# A nanobody against a bacterial monooxygenase

The target was antibiotic biosynthesis monooxygenase from a Geodermatophilaceae bacterium.

Target sequence: MATRSHPLDSGPKAALVAANRLHANGDAEEQVSEELSVLIDTFATLPGFCRASVGRCLDEPDVWILLTEWESVGTYRRALSSYAVKTSGYPVFVRIVDEPGAYEVILSSD

Starting nanobody, numbered sequentially along the chain: DVQLVESGGGLVQPGGSLRLSCAASGFTFSSYVMGWFRQAPGKEREFIGAIAKGDGDTFYAISEKGRFTISRDNSKNTLYLQMNSLRPEDTAVYYCAKIDFRSGYSLAPTTYWGQGTLVTVSS

Predicted starting complex, target first:
């Protein structure tokens, strides 16, 4: 039996991962982080949101990644349609690289 | 060739009103979500609101306090922004946008921008 809390404890099991690369375009880290925080806080009000992570690319620091995890494809789709996401996310949307970003989970650990 | 041409900007006193127009061409206007954005000096482009395709509903940014009204005239391929009770902090370049919300799984819509029209609110 393994019930130990871990710093990276993922909480609810996710069936969908969205990975969105974006450009800082030379803007301050604090500004980009705040824009992402507003969107993530919005996601956190929606059914099926599991967690989010934001990282900066080590090889190309102007490139960042927003990773979000969702309980299902359905909850993710409903979040995309949400008025709150459409209105609060535009500072982030204008930065996002135009590429496929949603992935159904095939395999995960823990 | 998508073209969006904003007009109606200018100098206006605080408390005043202004109506911006956006003439659209190069696409079937009524088939797309249209939106308004603005960019104040030294700030990023900010979403104001959008209007659904056809004669659809309007959606406004959470920060919007009801002073702005978006409408469209599909017979004239024209998008409008009525701005009332203007304040100095409304000074910005205002952009018309064609917004393509994909039906797939993409987080970001595709946005096509106009050239912008300057609105200055100053006493």
């Amino acid at each position: 039996m393994a019930t130990r809390s871990h710093p990276l404890d993922s909480g609810p099991k996710a069936a969908l991962v969205a990975a969105n690369r974006l450009h800082a375009n030379g803007d301050a880290e604090e500004q980009v982080s705040e824009e992402l925080s507003v969107l993530i806080d919005t996601f956190a009000t929606l059914p099926g949101f599991c967690r989010a992570s934001v990282g900066r690319c080590l090889d190309e620091p102007d490139v960042w990644i927003l990773l979000t995890e969702w309980e299902s494809v359905g909850t993710y789709r409903r979040a995309l349609s949400s008025y709150a996401v459409k209105t609060s996310g535009y500072p982030v949307f204008v930065r996002i690289v135009d590429e496929p970003g949603a992935y159904e989970v095939i395999l995960s650990s823990d | 060739d998508v073209q969006l041409v904003e007009s109606g900007g200018g100098l206006v006193q605080p408390g005043g009103s202004l109506r911006l127009s956006c003439a659209a061409s190069g696409f079937t206007f009524s088939s797309y979500v249209m939106g308004w954005f603005r960019q104040a000096p030294g700030k990023e482009r900010e979403f104001i609101g959008a209007i659904a395709k056809g004669d659809g509903d309007t959606f406004y940014a959470i920060s919007e306090k009801g002073r702005f009204t978006i409408s469209r005239d599909n017979s004239k391929n024209t998008l409008y922004l009525q701005m009332n009770s203007l304040r100095p902090e409304d000074t910005a370049v205002y952009y018309c946008a064609k917004i393509d919300f994909r039906s797939g799984y993409s987080l970001a819509p595709t946005t096509y921008w106009g050239q912008g029209t300057l609105v200055t609110v100053s006493s």

All structures and binding changes come from a model's computed view of each variant's interface, not from measurement.

## 1. S103R and S106I

In the binder's CDR3 loop, Ser103 made a backbone hydrogen bond to target Arg77, and Ser106 grazed target Tyr76 and Leu80. For S103R with S106I, predicted binding was steady, so the starting design remained the incumbent. Arg103 only brushed target Arg77, and Ile106 target Asp98 and Glu99, suggesting that neither larger side chain found useful packing.

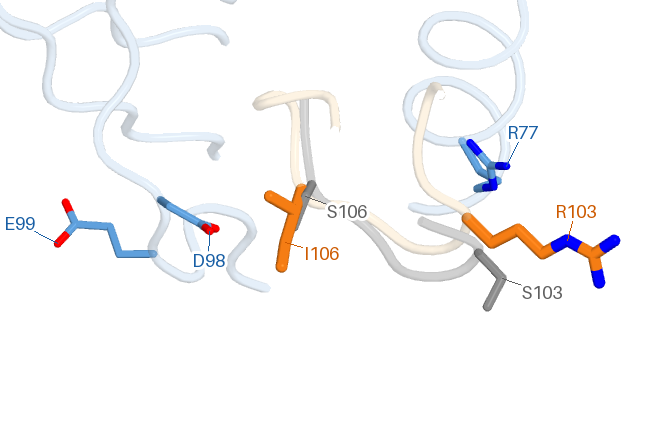
S103R and S106I (old side chains gray, new orange) with target Arg77, Asp98 and Glu99 (blue). Dashes in these pictures mark polar contacts in a single prediction; a bond that most other predictions lack is treated as absent in the text.

## 2. I99Y and S103V

Binder Ile99 lay against target Tyr90, while Ser103 bonded to target Arg77. Incorporating I99Y and S103V reduced predicted affinity. No reliable pose emerged, so contacts could not show which swap was responsible.

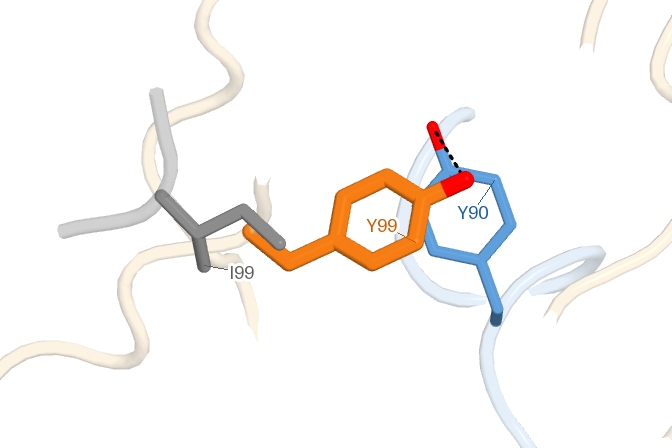
I99Y with target Tyr90.

## 3. S106T and L107V

Beside the lightly engaged Ser106, binder Leu107 nestled among target Asn20, Leu80, Phe93 and Ile96. S106T and L107V left modelled binding about as it was, and were not kept. Thr106 skimmed target Asp98. Val107 lost Asn20 but held the hydrophobic partners, apparently enough to sustain the interface.

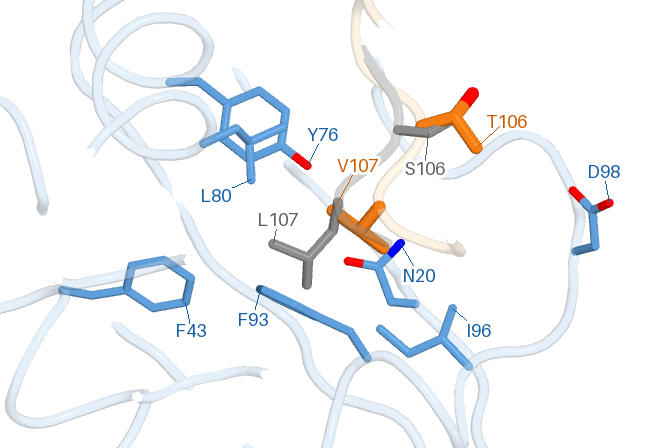
S106T and L107V with target Asn20, Leu80, Phe93, Ile96 and Asp98.

## 4. R102S and S103D

Binder Arg102 formed a salt bridge with target Asp98, next to Ser103's bond to target Arg77. Swapped into the incumbent, R102S and S103D did not appreciably alter predicted binding and were set aside. Asp103 preserved the backbone bond, but the salt bridge vanished, so that bridge was probably dispensable or compensated for.

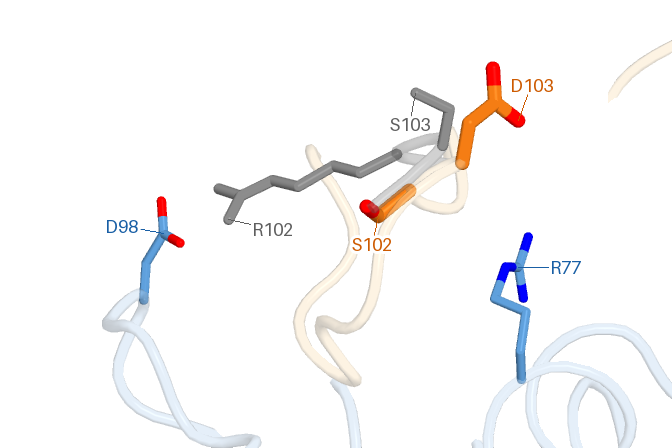
R102S and S103D with target Arg77 and Asp98.

## 5. S106N and L107D

S106N altered the binder's peripheral serine, and L107D the leucine resting on target Leu80, Phe93 and Ile96. The pair severely compromised predicted affinity. The model could not place the binder confidently, plausibly because burying a carboxylate among hydrophobic side chains is costly.

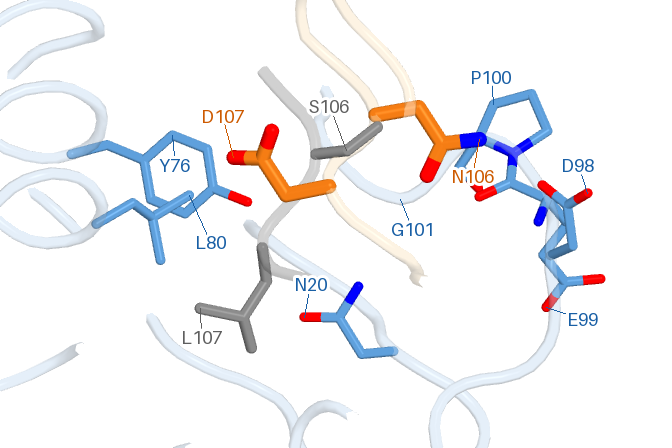
S106N and L107D with target Asn20, Tyr76, Leu80 and Asp98.

## 6. G104Y and P109Q

Binder Gly104 lightly touched target Arg77 and Leu80, and Pro109 rested on target Tyr90 and Phe93. For G104Y with P109Q, computed binding was lower. The pose was uncertain. Glycine permits unusual backbone angles and proline restricts them, so either swap may have disturbed the loop's shape.

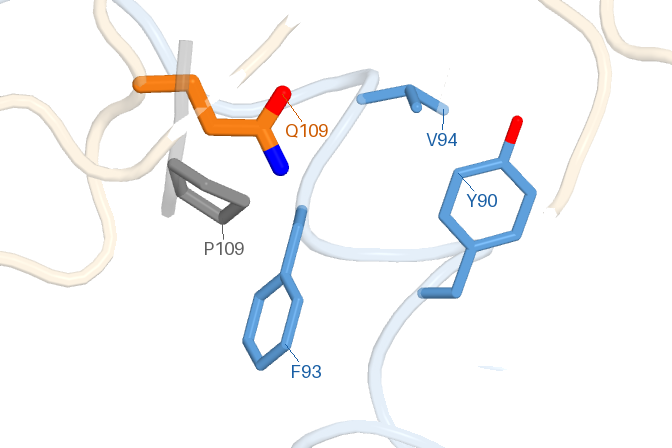
P109Q with target Tyr90, Phe93 and Val94.

## 7. Y105V and A108G

Binder Tyr105 lay across target Val73, Tyr76 and Arg77, with a backbone hydrogen bond to Tyr76, while Ala108 met target Phe93 and Ile96. Incorporating Y105V and A108G lowered expected affinity. No dependable pose resulted, perhaps because both swaps removed packing surface.

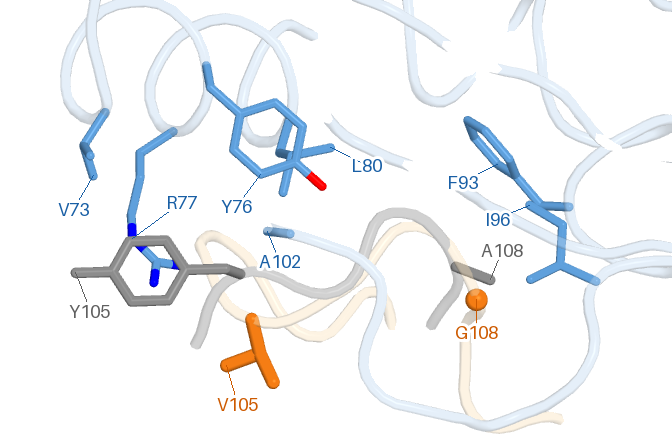
Y105V and A108G with target Val73, Tyr76, Arg77, Phe93 and Ile96.

## 8. F59L and G104A

Phe59, in the binder's CDR2, leaned on target Tyr83, and Gly104 skirted target Arg77 and Leu80. The effect of F59L with G104A was to weaken predicted binding. With the pose unresolved, the lost aromatic ring and a more constrained backbone were both possible causes.

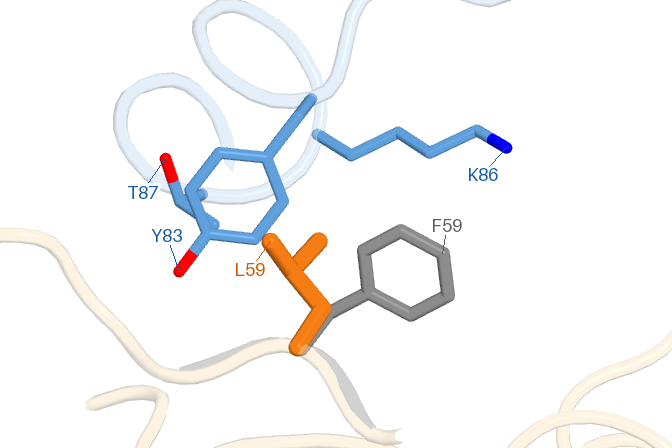
F59L, laid onto the earlier design's pose, with target Tyr83, Lys86 and Thr87.

## 9. Y105L and A108W

Y105L replaced the binder's ring on target Val73, Tyr76 and Arg77, and A108W enlarged the methyl group facing target Phe93 and Ile96. Placed in the incumbent, they impaired modelled binding. No trustworthy contacts emerged. Leucine may have covered the helix poorly, or tryptophan may have lacked room.

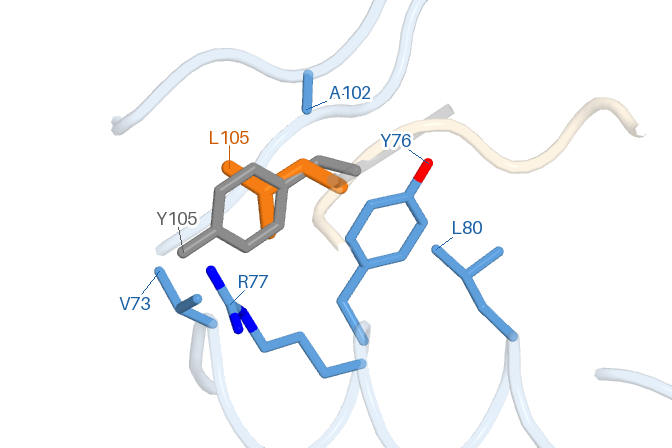
Y105L with target Val73, Tyr76 and Arg77.

## 10. D57N and T110K

Neither Asp57 in the binder's CDR2 nor Thr110 in its CDR3 touched the target consistently. Together, D57N and T110K boosted predicted affinity, and this variant became the incumbent. Lys110 formed a salt bridge with target Asp98, while Asn57 still had no steady partner. The charge pairing was a plausible cause, although neither swap was tested alone.

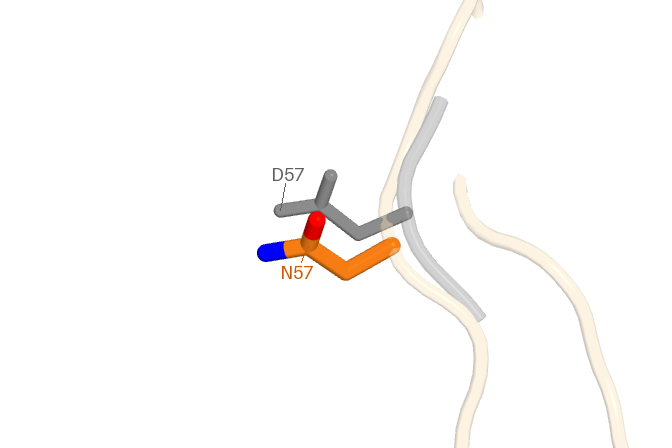
D57N, with no target residue near enough to draw.

## 11. I99D and L107F

In the new incumbent, Ile99 just reached target Tyr90, and Leu107 sat among target Asn20, Phe43, Leu80, Phe93 and Ile96. For I99D with L107F, predicted binding was far lower. The model settled on no convincing pose. A charge beside the aromatic surface, or a rigid ring crowding the leucine's site, could have been responsible.

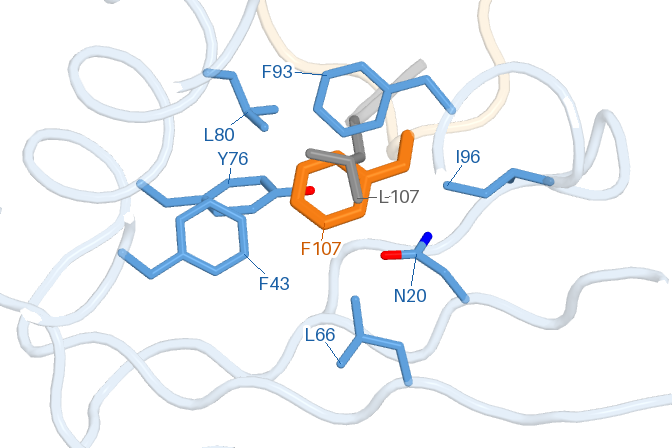
L107F with target Asn20, Phe43, Leu80, Phe93 and Ile96.

## 12. S103D and T111F

Binder Ser103 still had its backbone bond to target Arg77, and Thr111 grazed target Tyr90. Incorporating S103D and T111F greatly raised predicted affinity, making this variant the incumbent.

Asp103 had no lasting contact, but Phe111 packed against target Tyr90, Phe93 and Val94. Binder Phe59, Phe101 and Trp113 also gained contacts on that patch, while Pro109 lost Tyr90. A larger hydrophobic cluster was the likeliest explanation, though a contribution from S103D could not be excluded.

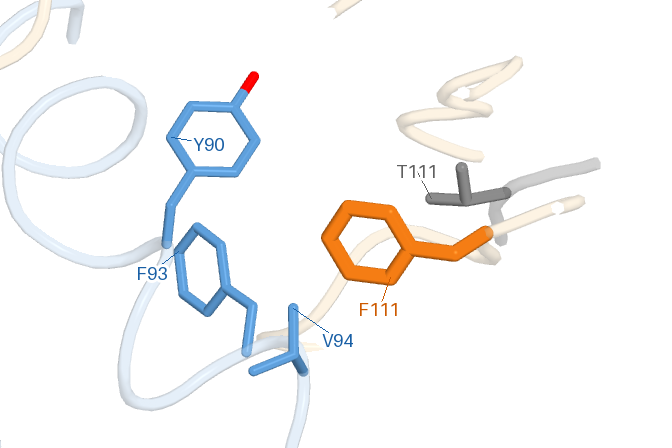
T111F with target Tyr90, Phe93 and Val94.

## 13. A108M and P109Y

Binder Ala108 and Pro109 both pressed on target Phe93, with Ala108 also meeting target Ile96. The A108M and P109Y swaps sharply compromised computed affinity. The binder's placement became uncertain, perhaps because this close-fitting stretch could not accept the added bulk or the loss of proline.

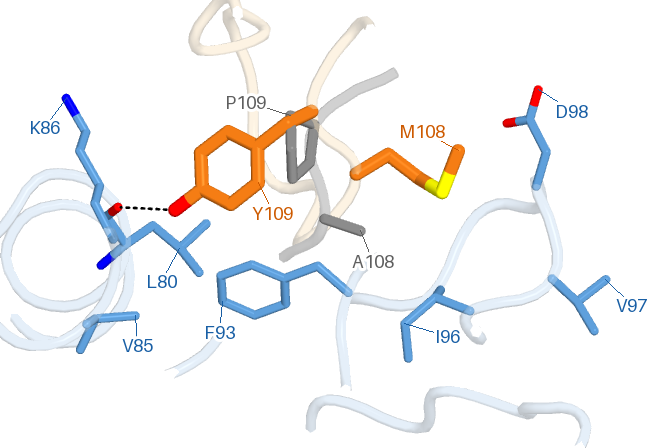
A108M and P109Y with target Leu80, Lys86, Phe93 and Ile96.

## 14. F101R and S106T

Binder Phe101 lay against target Lys86, Tyr90 and Phe93, while Ser106 brushed target Tyr76 and Leu80. Introduced into the incumbent, F101R and S106T impaired predicted binding. The pose shifted, Thr106 stayed marginal, and Arg101 put positive charge near Lys86. Since S106T had been tolerated in variant 3, repulsion and lost aromatic packing seemed the likelier causes.

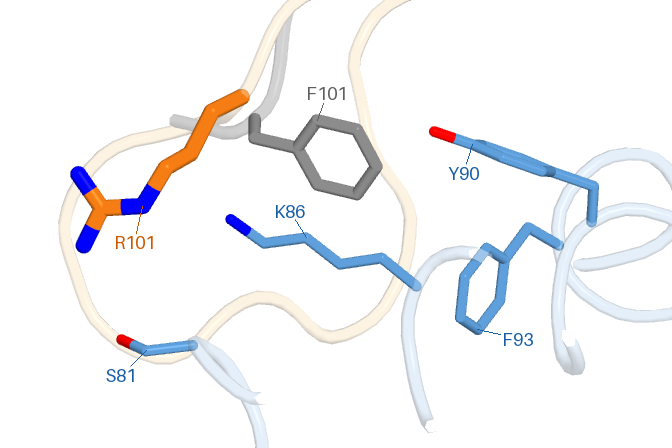
F101R with target Lys86, Tyr90 and Phe93.

## 15. Y105G and F111Y

Binder Tyr105 covered target Val73, Tyr76 and Arg77, and Phe111 covered target Tyr90, Phe93 and Val94. Y105G with F111Y weakened modelled binding greatly. In a shifted pose, Gly105 retained only the backbone bond to Tyr76, and Tyr111 only its packing on Val94. Removing one ring and adding a polar hydroxyl to the other may both have cost hydrophobic contact.

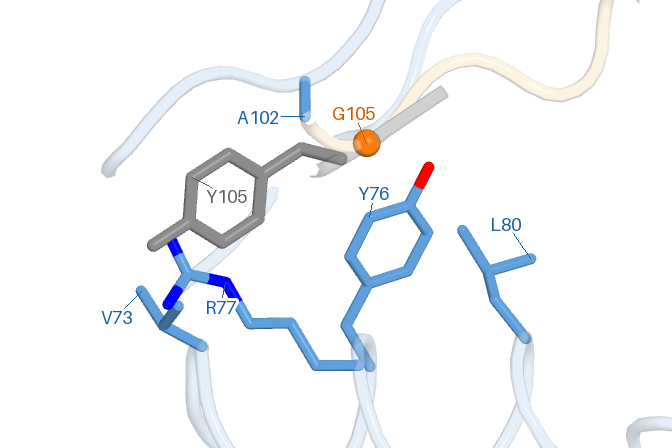
Y105G with target Val73, Tyr76 and Arg77.

## 16. A108S and P109V

A108S added a hydroxyl where the binder met target Phe93 and Ile96, and P109V replaced the proline on Phe93. These swaps heavily compromised predicted affinity. Ser108 kept Ile96 and hydrogen-bonded to target Asp98 but lost Phe93, which Val109 scarcely reached. The new polar bond apparently could not repay the lost packing.

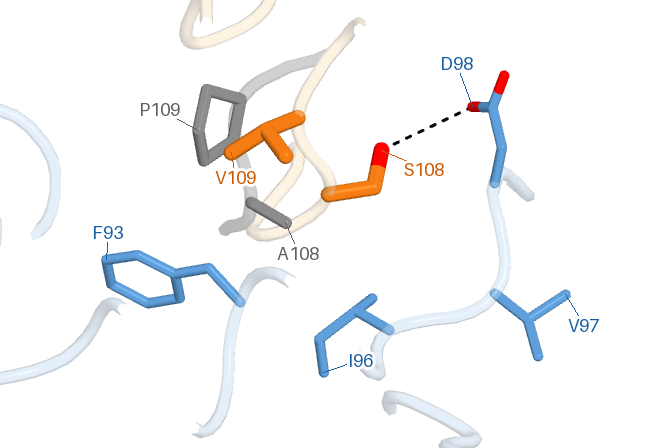
A108S and P109V with target Phe93, Ile96 and Asp98.

## What the target wants from a binder

Variant 12 was the overall best, carrying D57N, S103D, T110K and T111F. Its predicted binding was far better than the starting design's, with moderate confidence in the modelled interface.

Final sequence: DVQLVESGGGLVQPGGSLRLSCAASGFTFSSYVMGWFRQAPGKEREFIGAIAKGDGNTFYAISEKGRFTISRDNSKNTLYLQMNSLRPEDTAVYYCAKIDFRDGYSLAPKFYWGQGTLVTVSS

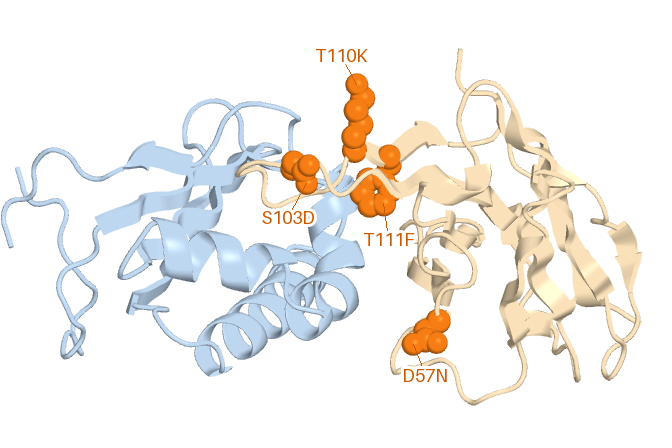
The final complex, with the target pale blue, the binder pale orange and side chains changed from the start as orange spheres.

The predictions favored hydrophobic, largely aromatic coverage of target Tyr90, Phe93 and Val94. Binder Phe59, Ile99, Phe101 and Phe111 supplied it, together with framework Phe37, Phe47 and Trp113. They also favored Tyr105 along the target helix bearing Tyr76, an aliphatic residue at binder position 107 (leucine, with valine tolerated), and compact Ala108 and Pro109 against target Phe93.

Binder positions 102, 103 and 106 were more permissive. Asn57 with Lys110 was favored too, although the lysine's salt bridge to target Asp98 was not among the final contacts.

Because swaps came in pairs, the cautions are inferences. The predictions disfavored variants with acidic residues at binder positions 99 or 107, positive charge beside target Lys86, lost rings at binder positions 59, 101 or 105, or replacements for binder Gly104, Ala108 or Pro109.